Biochemist: Which surface of the target does this nanobody cover? The target is SufT, a bacterial auxiliary factor in Fe-S protein maturation.

Its sequence is: MTPDEKHALEESIINSLKTVYDPEIPVDVYELGLIYDVVIHDDASVYIKMTLTSPACPVAGTLPGEVEQKAAGVQGVKSAKVELTFEPPWDRTMMSEAAQLELGFM

The starting nanobody is: QLQLVESGGGLVQAGGSMRLSCAASGSIIVSNMGWHRQAPGKQRELVAAIGNFVTYYDDSVKGRFTISRDNTKNTVYLQMNSLKVEDTAVYYCARGEEFLDEPDYWGQGTQVTVSS

Computed backbone of the complex, before any changes:
């Protein structure tokens, strides 16, 4: 895949992830800044590095699986795998500017 | 081969500001970019990183430094405000495949010297 093709597929994956919401915070996982990286390999396999708002978050058992399923369902994706990480720890400055305004942090 | 060239370093007074630039010889649109620094006698350390999704800052620079990118110019910036003597280092631009993972390309570095 070329860099431009990877970027186009990345945008499709982002749009799919914008349909995934944290059940505690009414903002999608992308705007929350929970998606640290989306790596698209030349064979169209996808690796997603993500976090949660805290390590004790009650959705730790379910949200990564939902992200994985949504990414895997995107046309052109061969497979998707999610890694949950807390390095670096999430903080609210990772949220989009729009999400920070909506939640009253700015 | 991707080449990275830093510019904008020099001598600056404590409390002052400086902006570093990193020009890439090719597209950085899907790349994770970062700034590292190495002070005399110390190990190279990550200062800030920018991917397509989030940014990261080391605690020592948070609130004072801002990383940004212009993908149309294939350029990454580091705006450094409220500079301290301990910020004195050679600053390196870097590119990696994965966010916050080991970089696979490095610039030659630019010296930043903060005088008291």
């Amino acid at each position: 895949m070329t860099p431009d093709e990877k970027h186009a597929l990345e945008e499709s994956i982002i749009n799919s992830l914008k349909t995934v919401y944290d059940p505690e915070i009414p903002v999608d996982v992308y705007e929350l800044g929970l998606i640290y990286d989306v790596v698209i390999h030349d064979d169209a396999s996808v690796y997603i590095k993500m976090t949660l708002t805290s390590p004790a978050c009650p959705v730790a058992g379910t949200l990564p699986g939902e992200v994985e399923q949504k990414a895997a369902g995107v046309q052109g994706v061969k497979s998707a795998k999610v890694e949950l990480t807390f390095e670096p720890p999430w903080d609210r400055t990772m949220m989009s500017e729009a999400a920070q305004l909506e939640l009253g942090f700015m | 081969q991707l080449q990275l060239v830093e510019s904008g370093g020099g001598l600056v007074q404590a409390g002052g500001s400086m902006r570093l630039s990193c020009a890439a010889s090719g597209s950085i649109i899907v790349s994770n970019m970062g700034w590292h620094r190495q002070a005399p006698g110390k190990q190279r350390e990550l200062v800030a990183a920018i991917g397509n999704f989030v940014t990261y800052y080391d605690d020592s620079v948070k609130g004072r430094f801002t990383i940004s990118r212009d993908n149309t110019k294939n350029t990454v910036y580091l705006q450094m405000n409220s500079l301290k003597v301990e910020d004195t280092a050679v600053y390196y631009c870097a590119r990696g495949e994965e966010f916050l993972d080991e970089p696979d390309y490095w610039g030659q570095g630019t010296q930043v010297t903060v005088s008291s």

Structural biologist: It covers a helical face carrying the target's H7, E10 and I14, the neighbouring strands with Y36, D37 and K49, and a loop at P88. Numbering runs sequentially along each chain, not by an antibody scheme. However plausible, all these structures and binding effects are computed, not measured.

Biochemist: Each round mutates the best design so far, the template. In CDR3, F99 lies against the target's Y36 and D37, with a backbone hydrogen bond to D37. Is F99->H favourable for binding?

Structural biologist: No, it is predicted to be strongly unfavourable, and no reliable binding pose emerges. Histidine offers the same backbone, so the larger, less polar phenyl ring probably helps hold that backbone in place.

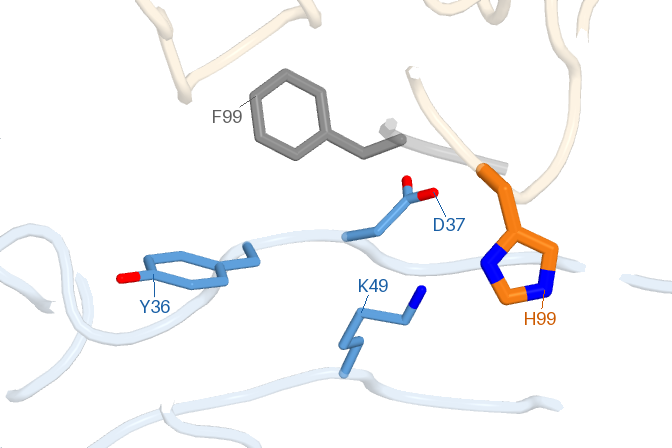
F99->H laid onto the template's pose, with the old side chain gray, the new one orange, and target Y36, D37 and K49 blue. Throughout, dashed lines are the polar contacts of just the one model drawn; the text goes by what most predictions agree on, which may be fewer bonds.

Biochemist: N52 in CDR2 hydrogen-bonds to the target's E10. Would I regret ordering N52->R?

Structural biologist: Probably; predicted binding gets worse, and the nanobody's placement becomes uncertain. Arginine complements glutamate in charge, but may be too long for a spot where asparagine already reaches.

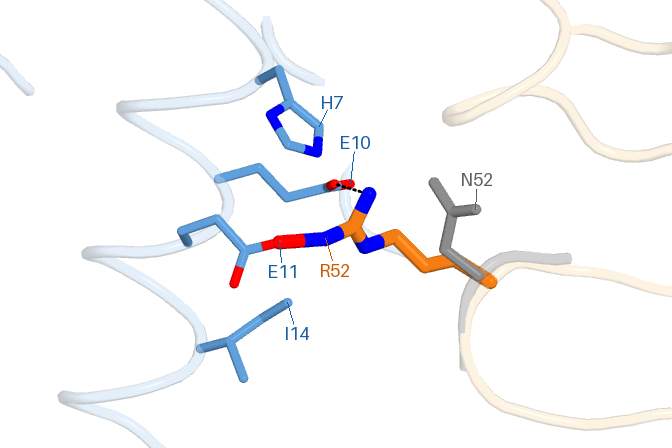
N52->R with target H7, E10, E11 and I14.

Biochemist: E97 in CDR3 only grazes the target's D37 and V39. How does E97->R bind compared with the template?

Structural biologist: More weakly, by prediction, with no dependable pose. A positive charge near an aspartate sounds attractive, and the sparse original contacts don't explain the loss.

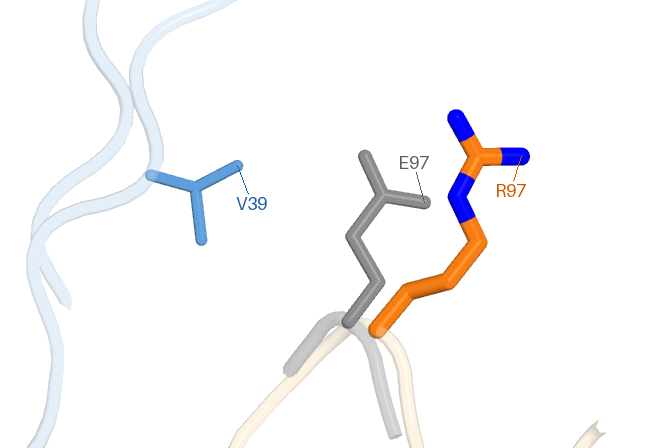
E97->R beside target V39.

Biochemist: Y56 in CDR2 rests on the target's P88. Is Y56->N a favourable change?

Structural biologist: No, the prediction is very unfavourable, and the binding geometry is unresolved. Aromatic rings stack well on proline, and a small amide presumably cannot replace that broad face.

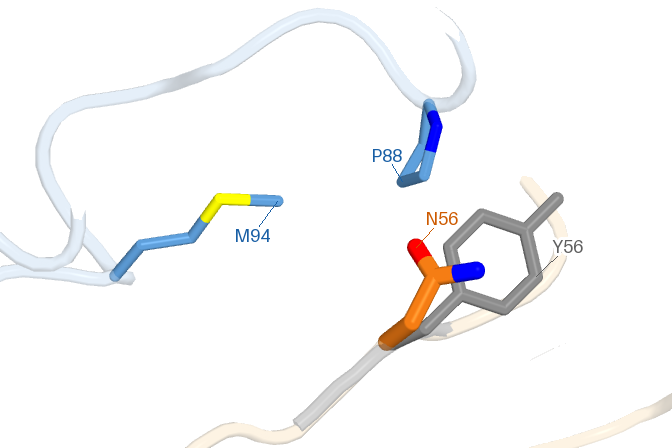
Y56->N laid onto the template's pose, with target P88 and M94.

Biochemist: E98 in CDR3 forms a salt bridge with the target's K49. Is E98->G an order I'd regret?

Structural biologist: Not really; predicted binding is about the same, so the template stays. Glycine just brushes the target's D37 and V39. Elsewhere, binder S27, F53 and E97 gain contacts with target P3, Y36 and V39 respectively, while binder V54 leaves target G33 and binder K62 loses its salt bridge to target D91. Either the glutamate contributes little overall, or these shifts offset its removal.

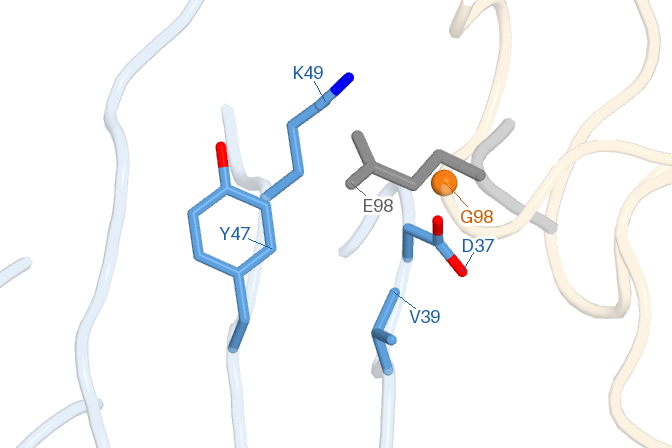
E98->G with target D37, V39, Y47 and K49.

Biochemist: F53 in CDR2 nestles among the target's E10, I14, Y30, I35, D37 and V38. How does F53->H compare with the template?

Structural biologist: It is expected to bind more weakly, and its contacts can't be assigned with confidence. Much of this pocket is hydrophobic, which likely suits a polar imidazole poorly.

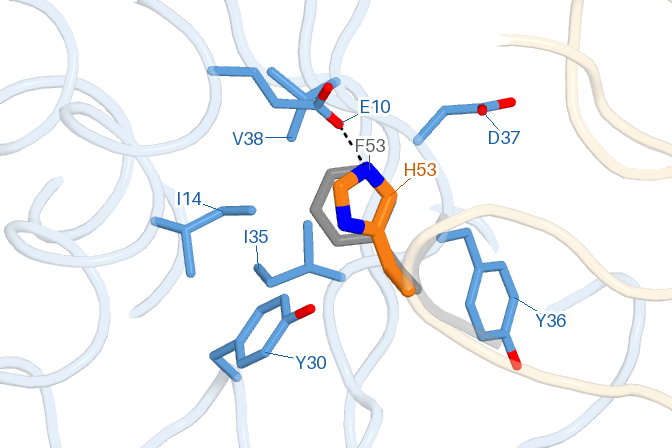
F53->H amid target I14, Y30, I35 and V38.

Biochemist: Is F53->Y, in that same pocket, favourable?

Structural biologist: No, it is computed to be unfavourable, again without a trustworthy pose. The added hydroxyl may demand both room and a hydrogen-bond partner that the pocket cannot readily supply.

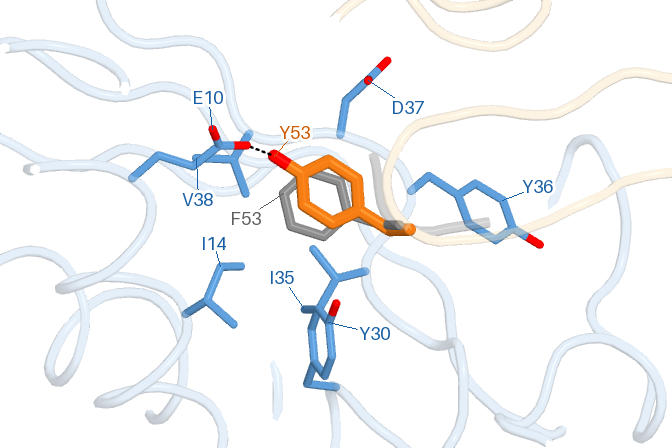
F53->Y amid target E10, I14, Y30, I35 and V38.

Biochemist: Back to the binder's E98, paired with the target's K49. Would I regret E98->W?

Structural biologist: Probably; modelled binding weakens, and no clear arrangement emerges. Since glycine is tolerated here, the bulky, rigid indole is a likelier cause than the missing salt bridge.

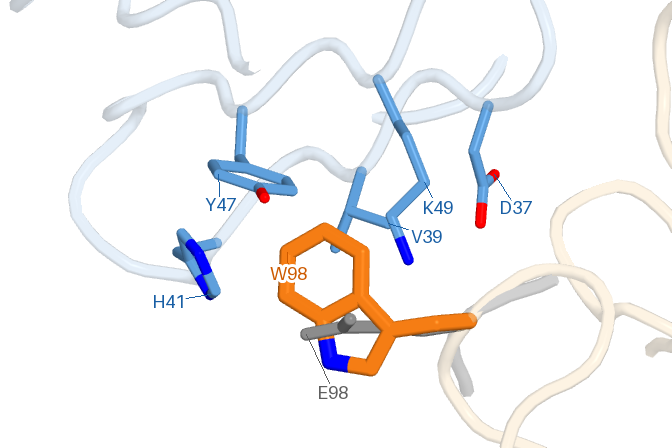
E98->W with target D37, V39, H41, Y47 and K49.

Biochemist: I29 in CDR1 leans on the target's H7. Describe how I29->H binds relative to the template.

Structural biologist: Less tightly, according to the prediction. The new histidine makes only glancing contact with the target's H7, suggesting that isoleucine's branched hydrocarbon fits this helix surface better.

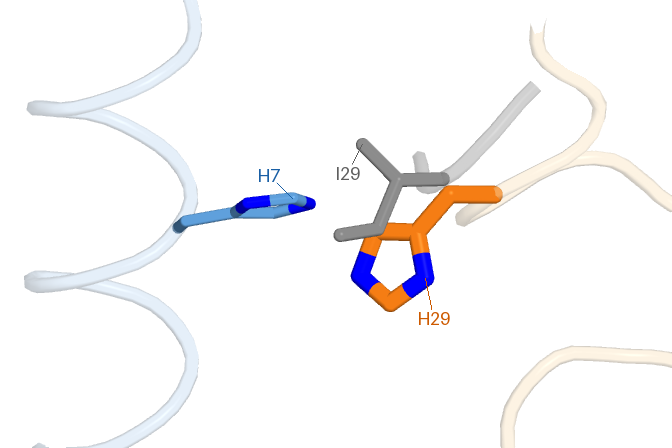
I29->H beside target H7.

Biochemist: Does Y56->E, replacing the binder's ring on the target's P88, favour binding?

Structural biologist: No, it is predicted to be highly unfavourable, leaving no credible pose. Like asparagine, glutamate lacks an aromatic face, and proline offers its charge nothing in return. Both results point to the ring.

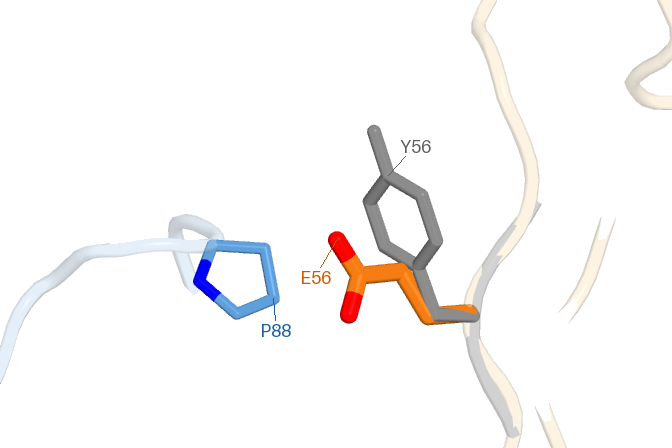
Y56->E laid onto the template's pose, beside target P88.

Biochemist: I29->A shortens the binder side chain that meets the target's H7. Would I regret that one?

Structural biologist: Probably; expected binding gets worse, and the docking is uncertain. A methyl group is likely too short to reach. Together with histidine, this suggests that both size and nonpolar character matter here.

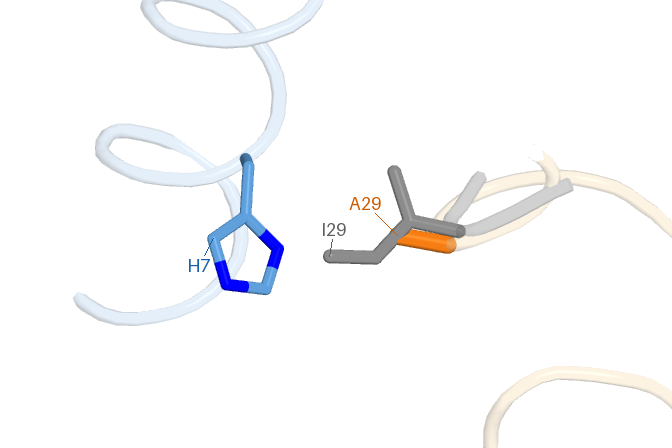
I29->A beside target H7.

Biochemist: Take the binder's F53 again, in the pocket lined by target I14, Y30, I35 and V38. How does F53->I compare?

Structural biologist: It is predicted to bind more tightly, and becomes the template. Isoleucine keeps those contacts and the one with target D37, but no longer touches target E10. Binder S27 now meets target P3, binder E98 meets target Y47, and binder F99 adds a backbone hydrogen bond to target K49. The links from binder V54 and K62 to target G33 and D91 disappear. A more compact hydrophobic side chain may let the neighbouring loops settle better.

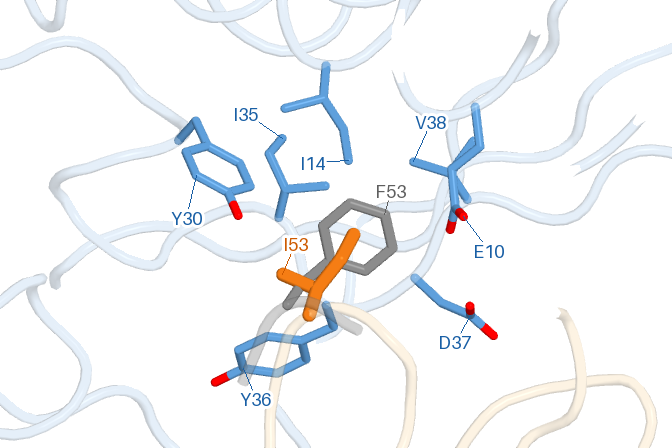
F53->I amid target E10, I14, Y30, I35, D37 and V38.

Biochemist: In this template, the binder's F99 lies against target D37 and makes backbone hydrogen bonds to it and to target K49. Is F99->K favourable?

Structural biologist: No, predicted binding falls sharply, and the complex has no well-defined pose. Lysine might pair with the aspartate, but would also sit near the target's lysine. As with histidine, losing the phenyl ring may unsettle the backbone bonds.

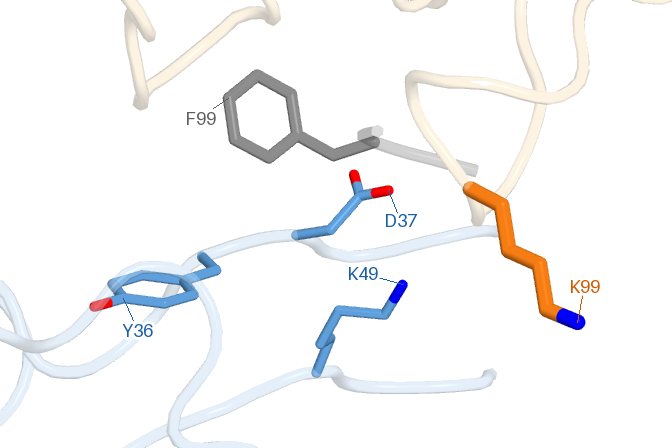
F99->K laid onto the template's pose, with target Y36, D37 and K49.

Biochemist: The binder's E97 now skims the target's D37, V39 and H41. Is E97->L something I'd regret ordering?

Structural biologist: Probably; computed binding is worse. Leucine stays in marginal contact with target D37 and V39 and loses touch with H41. Arginine also does worse, so this position may prefer an acid near that histidine, though such faint contacts are thin evidence.

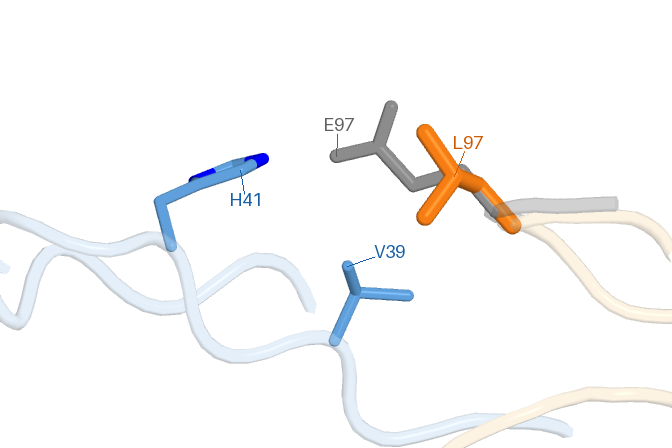
E97->L with target V39 and H41.

Biochemist: D101 in CDR3 makes a salt bridge with the target's K49 in the template. How does D101->Y bind by comparison?

Structural biologist: Far more weakly, in the prediction. Tyrosine finds no consistent contact with the target, so the mutation seems to give up a useful charge pair for nothing.

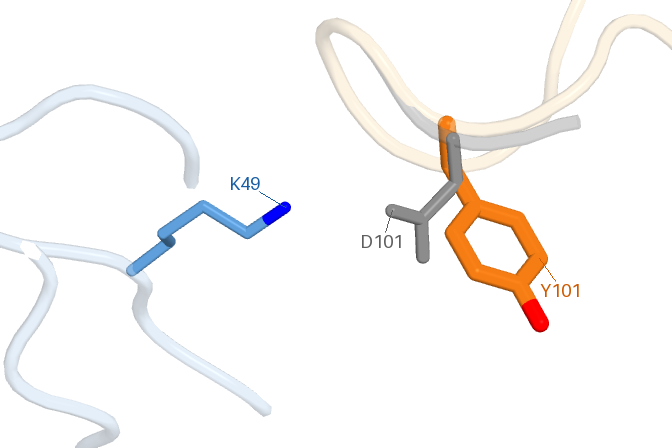
D101->Y beside target K49.

Biochemist: N32 in CDR1 hydrogen-bonds to the target's D37. Is N32->V a favourable mutation?

Structural biologist: No, it is modelled as strongly unfavourable. Valine's side chain cannot hydrogen-bond and hardly reaches the aspartate. Binder K62 and F99 regain contacts with target D91 and Y36, while binder S27 leaves target P3. The likely cost is a carboxylate in the interface deprived of a polar partner.

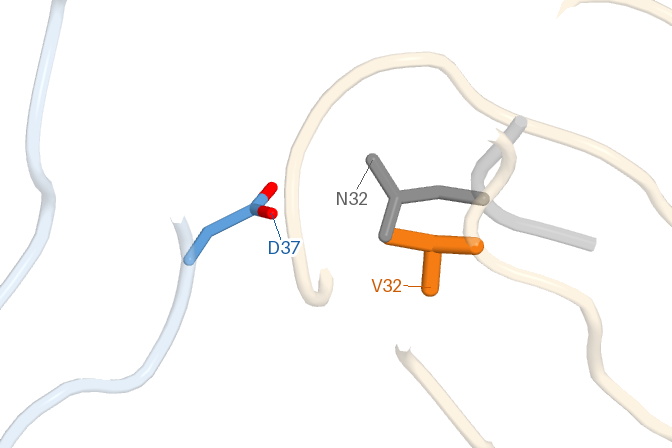
N32->V beside target D37.

Biochemist: The binder's E98 now rests on target Y47 as well as pairing with target K49. Would I regret E98->R?

Structural biologist: No, predicted binding improves greatly, and this becomes the template. Arginine keeps the contact with target Y47 and gives up the salt bridge, while binder E97 gains a hydrogen bond to target H41. Unlike glycine or tryptophan, arginine combines reach with flexibility, which may help it lie along the tyrosine. Its charge may also suit the target's nearby D37 and E83, although no salt bridge to either appears.

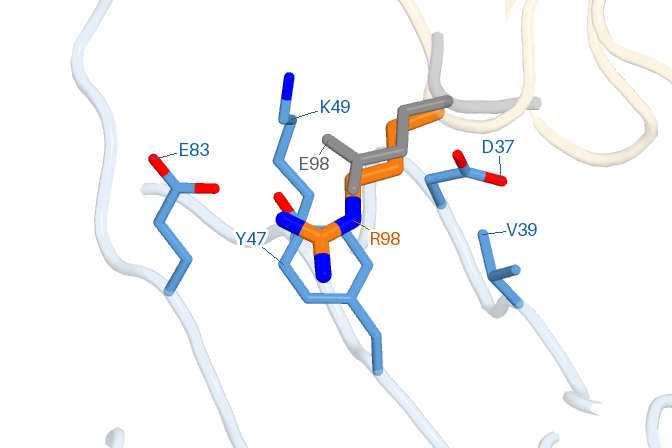
E98->R with target D37, V39, Y47, K49 and E83.

Biochemist: The binder's I53 touches target I14, Y30, I35, D37 and V38. With the arginine in place, how does I53->F compare with the template?

Structural biologist: It is expected to bind much more weakly. Phenylalanine keeps those contacts and adds target E10 and Y36, so touching more residues need not mean fitting better. Isoleucine is preferred with either glutamate or arginine at binder position 98, probably because of its shape.

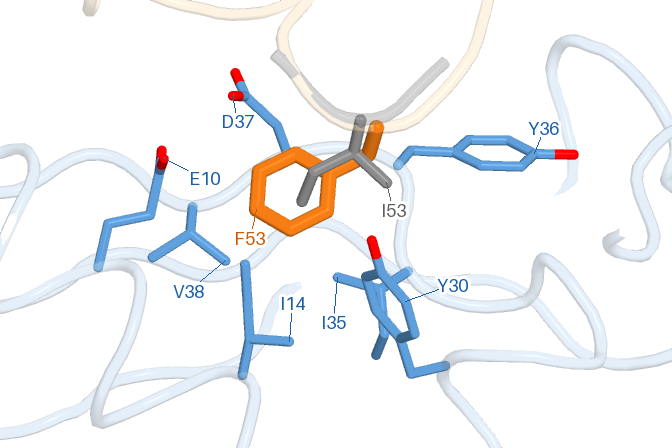
I53->F amid target E10, I14, Y30, I35, Y36 and V38.

Biochemist: Is I53->N, replacing the binder's isoleucine in that same pocket, favourable?

Structural biologist: No, the predicted loss is large. Asparagine lies against target Y30 and hydrogen-bonds to its backbone, but the packing with target I14, I35, D37 and V38 is gone. It is close to isoleucine in size, so the pocket appears to need hydrophobicity as well as compactness.

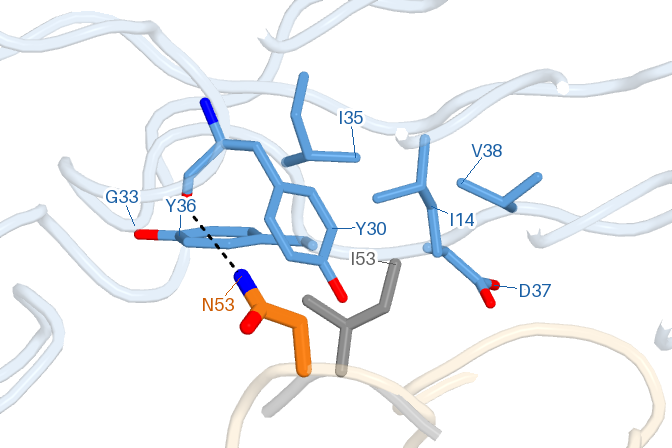
I53->N amid target I14, Y30, I35, D37 and V38.

Biochemist: Which design comes out best overall?

Structural biologist: The one carrying F53->I and E98->R. It is predicted to bind far better than the starting nanobody, with a confidently modelled interface.

Its sequence is: QLQLVESGGGLVQAGGSMRLSCAASGSIIVSNMGWHRQAPGKQRELVAAIGNIVTYYDDSVKGRFTISRDNTKNTVYLQMNSLKVEDTAVYYCARGERFLDEPDYWGQGTQVTVSS

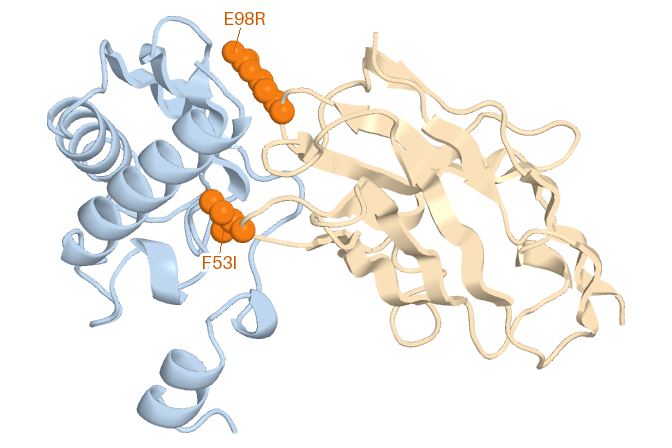
The whole final complex, with SufT pale blue, the nanobody pale orange, and its changed side chains, I53 and R98, as orange spheres.

Biochemist: What does this target want from a binder?

Structural biologist: The predictions favour a compact aliphatic side chain at binder position 53, in the pocket formed by target I14, Y30, I35 and V38, and arginine at binder position 98, against target Y47. They also favour keeping the binder's nonpolar contacts: I29 on target H7, the Y56 ring on target P88, and F99 by target D37, with its backbone bonds to the strands.

The target's polar groups appear to want matching partners. Binder N32 serves target D37, binder N52 serves target E10, binder E97 serves target H41, and binder D101 serves target K49.

On the binder, the predictions argue against aromatic or polar residues at 53, tryptophan at 98, a small or polar residue at 29, and polar replacements for the rings at 56 and 99. They also discourage trading the polar partners for hydrophobic or much longer side chains. Each salt bridge needs judging separately: E98 and D101 both pair with the same target lysine, yet the first can be replaced to advantage, while swapping the second for tyrosine carries a heavy predicted cost.